# Mutating a nanobody against a Bacillus glutaredoxin family protein

The target is a glutaredoxin family protein from Bacillus, possibly a single domain of it.

Target sequence: MLVVLYSDDNCFYCQKQKEWFDAQNVEFDERDISKEKNLKEVQQLGAIGVPFTVIYKEYETIKISGLNYKKLKKHLGLV

Starting nanobody: QVQLQESGGGLVQPGGSLRLSCAASGTTDGLYAMGWYRQAPGKERELVASIFGDDSTIYAESVEGRFTISRDNVKNTLYLQMNSLKPEDTAMYYCRDFIRGSWGQGTQVTVSS

Computed backbone of the complex, before any changes:
């Protein structure tokens, strides 16, 4: 399972998302959308903003817009 | 739609090397987030390597240091260089386009003495 967070350093809710991942002991890989290739990539994933989380599982990909802790807990197996 | 075709699999002795290719065809603006998966008989499909739009890469712990993922957007081709192959690397290998959700048909890699 691979957890990817698309974020921007000037984004308040991106900071909150990273704090939540750290508090849950969730490892994630951060993609800075200030880099043009990452911005184009997240837009092709259908994102209209950040934070945007993608969870790559064996058979499915879960896309989560914003601070959706209910959906994050569900797909990360957290309580 | 993007169509993916893997090639480069085969039979190799332990310690050998193979280079897998995944050619992408159809309408595309180039390749972005891509991955290689593998599935051994009786096991679930697992992600072994990923490459992203900024060329950063992520590997499964079992293949790190031995496998290298790369992408050529002039040829619209994804590669997997597999070195120091082990019997446990025996599997069907699939490429995946993470953006479009497309899968290749797979190429068999068999590592046996």
């Amino acid at each position: 399972m691979l957890v990817v967070l698309y974020s921007d350093d000037n984004c308040f809710y991106c900071q909150k998302q990273k704090e939540w991942f750290d508090a849950q002991n969730v490892e994630f890989d951060e993609r800075d959308i200030s880099k043009e290739k990452n911005l184009k990539e997240v837009q092709q994933l259908g994102a209209i903003g950040v934070p945007f989380t993608v969870i790559y599982k064996e058979y499915e990909t879960i896309k989560i817009s914003g601070l959706n802790y209910k959906k994050l807990k569900k797909h990360l197996g957290l309580v | 739609q993007v169509q993916l075709q893997e090639s480069g699999g085969g039979l190799v002795q332990p310690g050998g090397s193979l280079r897998l290719s995944c050619a992408a065809s159809g309408t595309t603006d180039g390749l972005y987030a891509m991955g290689w998966y593998r599935q051994a008989p009786g096991k679930e499909r697992e992600l072994v390597a990923s490459i992203f739009g900024d060329d950063s890469t992520i590997y499964a712990e079992s293949v790190e240091g031995r496998f290298t993922i790369s992408r050529d957007n002039v040829k619209n081709t994804l590669y997997l260089q597999m070195n120091s192959l082990k019997p446990e690397d025996t599997a069907m290998y699939y490429c995946r386009d993470f953006i479009r959700g497309s899968w290749g048909q797979g190429t068999q890699v068999t590592v046996s003495s």

All structures and outcomes here are computed predictions of the interface, not measurements. Numbering is sequential along each chain, rather than by an antibody scheme.

The starting design lies across the target's helical residues N38 to L45 and the strands beside them. CDR1 meets the helix, CDR2 bridges helix and strands, and CDR3 reaches target Q44, L45, Y56 and T61. In the framework, binder L47 rests on target L2, and binder E44 sits near the like charge of target E58. This design is the first template, the best so far, against which each candidate is compared.

## 1. I99→F

Binder I99, in CDR3, rests against target Q44 and L45. With phenylalanine there, the candidate comes out behind in the prediction. It has no reliable pose, and the ring may be too bulky for this stretch of helix.

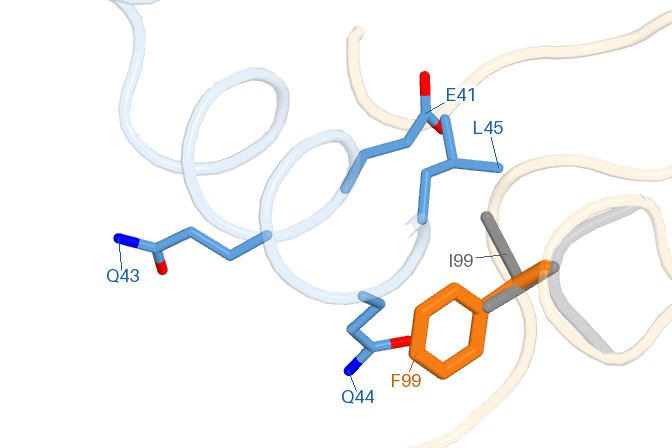
I99→F is overlaid on the template's pose near target E41, Q44 and L45, with the old side chain gray, the new one orange and target residues blue. Here and below, any dashes link polar atoms that lie close in one sampled model; a bond that most other predictions lack is treated as absent in the text.

## 2. S50→N

S50 in the binder's CDR2 only grazes target L2. Asparagine is predicted to destabilize the complex. The binding mode becomes uncertain, perhaps because a larger polar group fits poorly beside leucine.

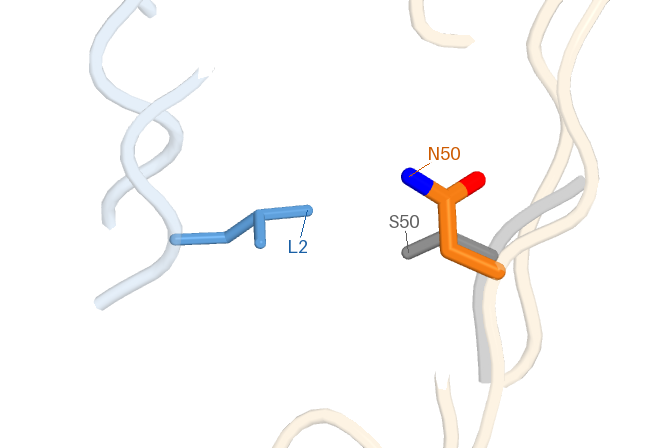
S50→N is shown beside target L2.

## 3. R96→N

From CDR3, binder R96 hydrogen-bonds to target T61. The asparagine variant is a poorer predicted binder and cannot be placed with confidence. Its shorter side chain probably falls short of T61.

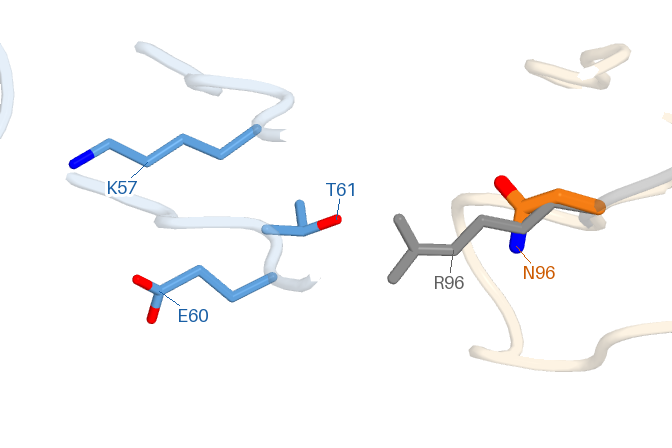
R96→N is laid onto the template's pose near target K57, E60 and T61.

## 4. F52→M

Binder F52, in CDR2, lies against target V4, R31 and E41, spanning strands and helix. Methionine is predicted to be damaging. No dependable pose emerges, which suggests that a flexible hydrophobic chain cannot stand in for the flat ring.

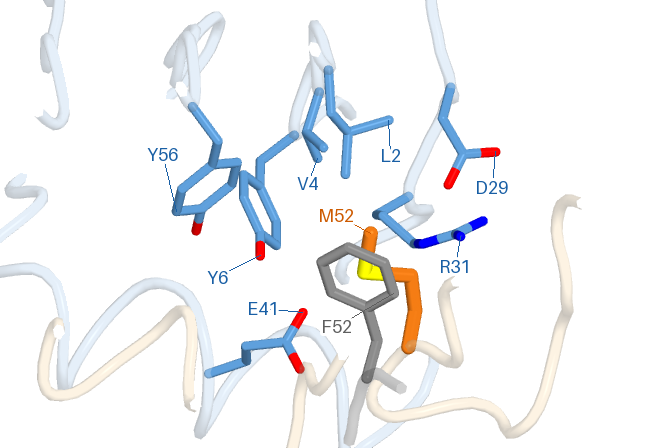
F52→M appears among target V4, R31 and E41.

## 5. G53→D/S56→D

In the binder's CDR2, the G53 backbone hydrogen-bonds to target E41, and S56 to target R31. The pair comes out behind in the prediction, with its placement unresolved. Added negative charge near target E41 could be repulsive, but neither mutation is tested alone.

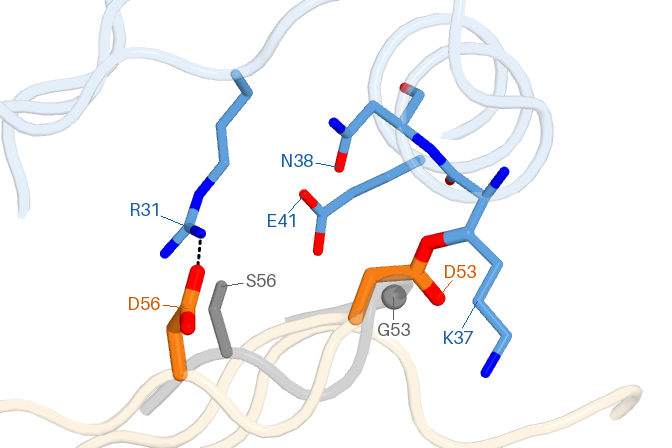
G53→D/S56→D is shown with target R31, K37, N38 and E41.

## 6. A33→L/F52→V

Binder A33, in CDR1, touches target E41 and bonds to it through the backbone, while F52 covers target V4, R31 and E41. Together the mutations are predicted to destabilize the complex. The pose is unclear, so crowding by leucine and the loss of the ring both remain possible causes.

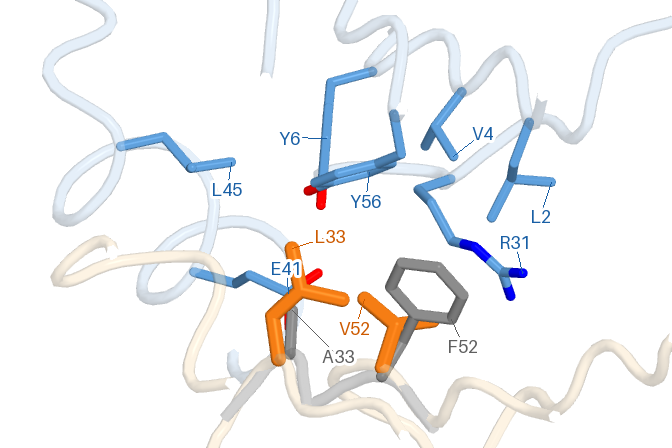
A33→L/F52→V is overlaid on the template's pose around target V4, R31 and E41.

## 7. Y32→G/F52→Y

Binder Y32, in CDR1, leans on target K40, E41 and Q44, and F52 meets E41 as well as V4 and R31. This candidate is a poorer predicted binder, lacking a trustworthy pose. Glycine removes a broad contact surface and tyrosine adds a hydroxyl that may need a partner; either could be responsible.

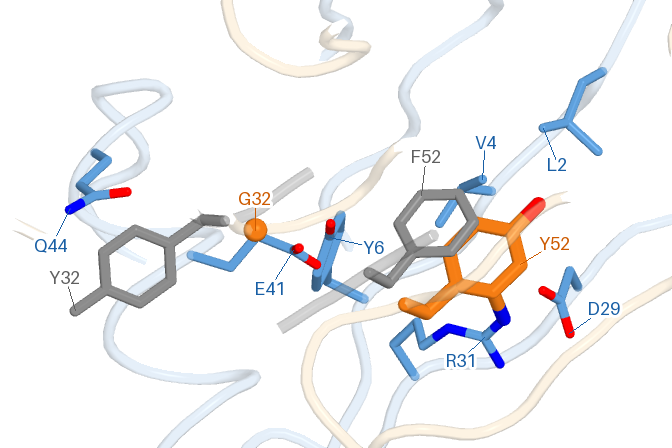
Y32→G/F52→Y is drawn with target V4, R31, E41 and Q44.

## 8. A33→K/I58→L

Binder A33 sits against target E41, and I58, in CDR2, against target D29. The combination is predicted to be damaging, and no convincing arrangement results. Lysine might pair with E41 in principle, but it may lack room, or leucine's different branching may fit poorly.

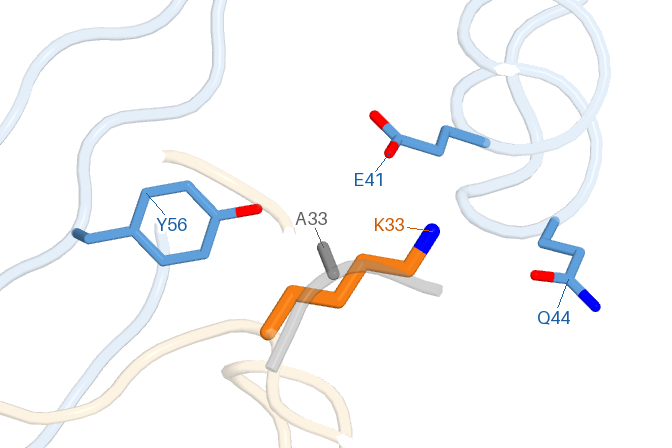
A33→K is shown near target E41, Q44 and Y56.

## 9. F52→K

Lysine replaces the binder ring that contacts target V4, R31 and E41. The prediction puts this candidate behind the template, without a settled pose. Any attraction to E41 is plausibly outweighed by lost ring packing and a positive charge near R31.

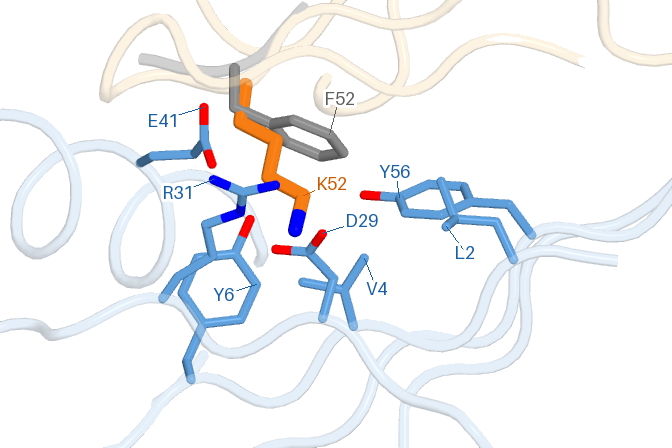
F52→K is laid onto the template's pose near target V4, R31 and E41.

## 10. A33→Q

Binder A33, with its packing and backbone bond to target E41, now changes alone. Glutamine is predicted to destabilize the complex and leaves the pose in doubt. Leucine and lysine also appear in poorer candidates, so space here is probably limited.

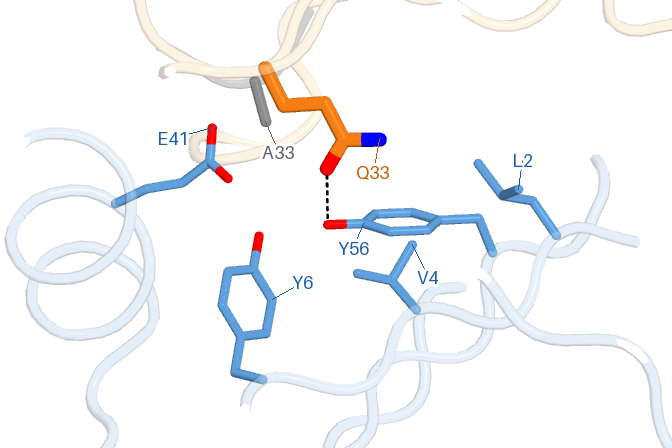
A33→Q appears with target V4, E41 and Y56.

## 11. Y32→H/F98→Y

Binder Y32 covers target K40, E41 and Q44, while F98, in CDR3, lies against target Y56. The pair is predicted to be advantageous and becomes the template. H32 keeps only the Q44 contact, and Y98 stays on Y56. Binder A33 loses its hold on target E41, and binder E44 is no longer close to target E58. Relief of that repulsion may help, but the contacts do not clearly explain the gain, and neither mutation can take sole credit.

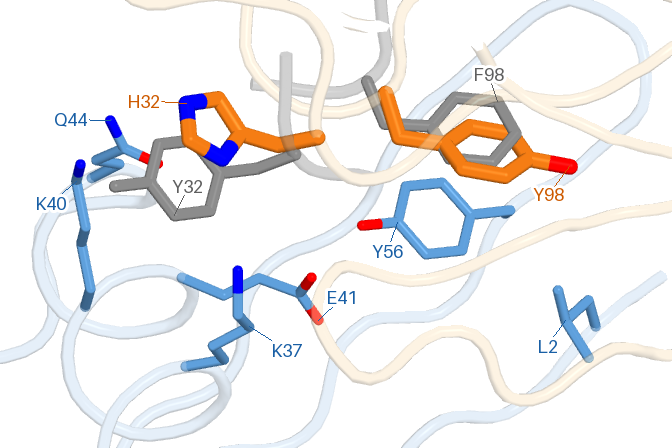
Y32→H/F98→Y is shown with target K40, E41, Q44 and Y56.

## 12. I58→N/R96→S

In the new template, binder I58 touches target L2 and D29, and R96 hydrogen-bonds to target T61 and the K57 backbone. The candidate comes out behind in the prediction, with no reliable placement. It gives up both a hydrophobic side chain and a long hydrogen-bond donor. The latter probably matters, given the earlier result for R96→N.

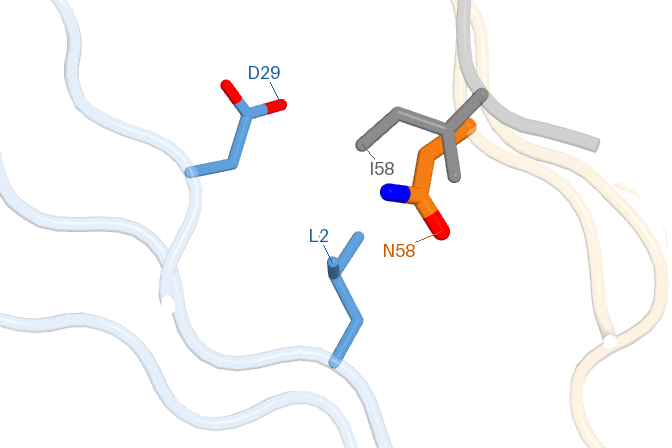
I58→N is drawn beside target L2 and D29.

## 13. D29→K/S56→I

The binder's own D29, in CDR1, only brushes target Q44, and S56 hydrogen-bonds to target R31. This pair is predicted to be severely damaging, and its binding mode is undetermined. Isoleucine cannot make serine's side-chain bond, though the charge reversal in CDR1 could contribute too.

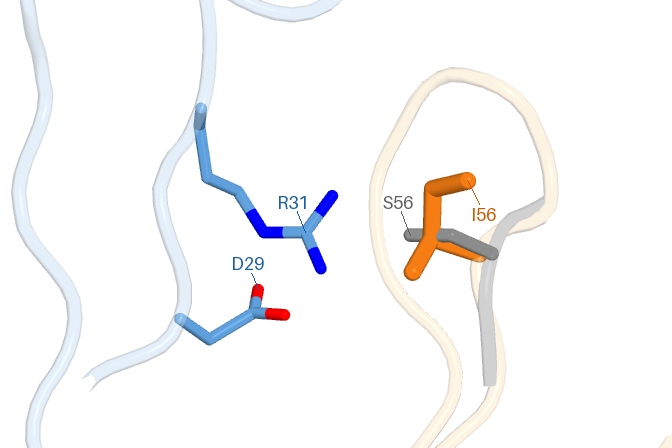
S56→I is overlaid on the template's pose near target D29 and R31.

## 14. I99→R

Arginine replaces the binder isoleucine resting on target Q44 and L45. The result is a much poorer predicted binder, with no credible pose. As phenylalanine also falls behind, the site seems to prefer a compact aliphatic group, and a charge beside L45 may add to the cost.

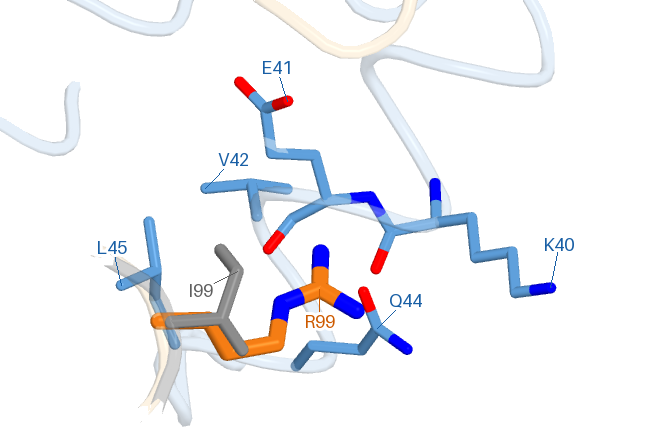
I99→R is laid onto the template's pose near target E41, Q44 and L45.

## 15. G53→N

Binder G53 contributes only its backbone hydrogen bond to target E41. Asparagine is predicted to stabilize the complex greatly, and the template now carries it along with H32 and Y98. N53 keeps the backbone bond, packs against target K37 and E41, and adds a hydrogen bond to target Q44. Elsewhere, binder D54 gains contact with target K37, and binder L47 regains target L2. The neutral amide likely secures the loop to the helix without the charge that aspartate would bring near E41.

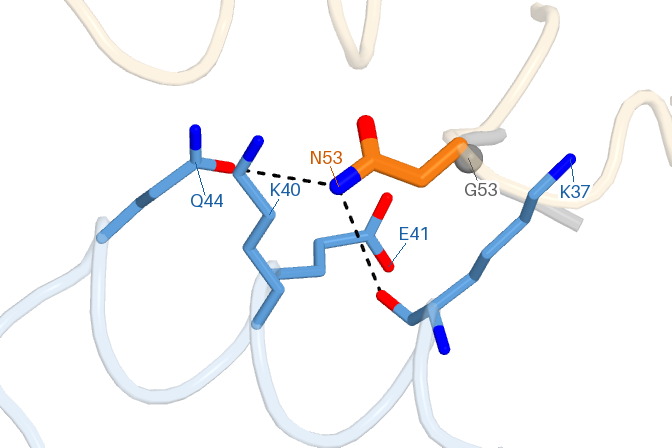
G53→N is shown with target K37, K40, E41 and Q44.

## 16. S50→D

Binder S50 makes only glancing contact with target L2. With aspartate, the candidate comes out far behind in the prediction, and its position on the target is uncertain. Like asparagine, aspartate may be too large here, and a charge would be costly to bury beside leucine.

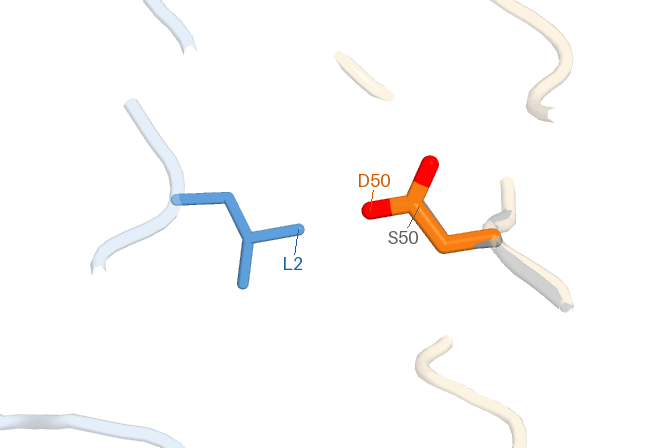
S50→D is overlaid on the template's pose beside target L2.

## 17. N53→L

Binder N53 lies against target K37 and E41 and hydrogen-bonds to E41 and Q44. Leucine is predicted to destabilize the complex sharply. L53 keeps the packing and the backbone bond to E41, and even reaches target K40, but the Q44 bond is gone. Since the two residues are similar in size, this polar surface appears to reward the amide rather than bulk alone.

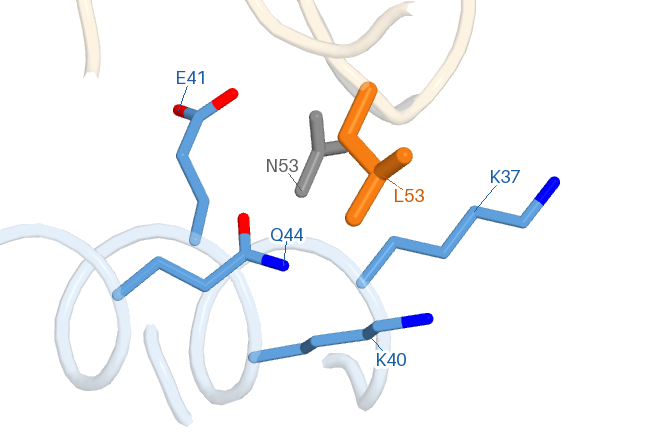
N53→L appears with target K37, K40, E41 and Q44.

## What the target wants

The best design is candidate 15, carrying Y32→H/G53→N/F98→Y. It is a far better predicted binder than the start, and its modelled interface is moderately confident.

Final sequence: QVQLQESGGGLVQPGGSLRLSCAASGTTDGLHAMGWYRQAPGKERELVASIFNDDSTIYAESVEGRFTISRDNVKNTLYLQMNSLKPEDTAMYYCRDYIRGSWGQGTQVTVSS

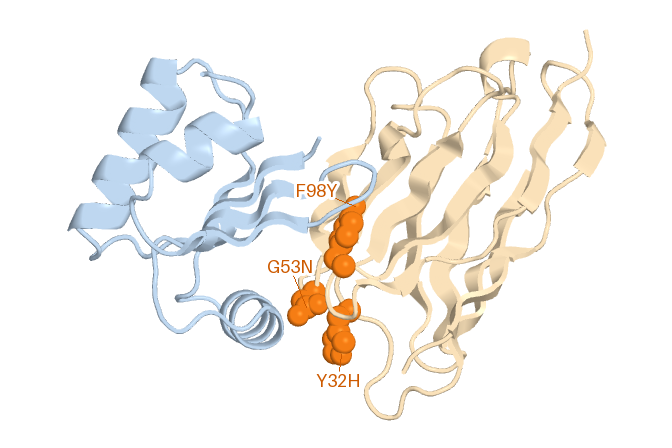
The whole final complex is shown with the target pale blue, the binder pale orange and the mutated side chains as orange spheres.

Along the target helix, the predictions favor neutral polar groups that hydrogen-bond to Q44. Binder N53 has the clearest support, and H32 also makes such a bond in the final model. Beside them, the compact, hydrophobic I99 suits target Q44 and L45.

Over the strands, the predictions favor phenylalanine at binder 52 and the long reach of R96, which bonds to target T61 and the K57 and E60 backbones. Target R31 takes a salt bridge from binder D54 and a hydrogen bond from S56. Binder L47 and I58 cover target L2, Y98 meets target Y56, and framework Q39 and R45 contact target Y59, although none of these is tested individually.

The predictions argue against enlarging binder A33 or S50, replacing F52, shortening R96, putting a bulky or charged residue at 99, or exchanging the amide at 53 for a hydrophobic group.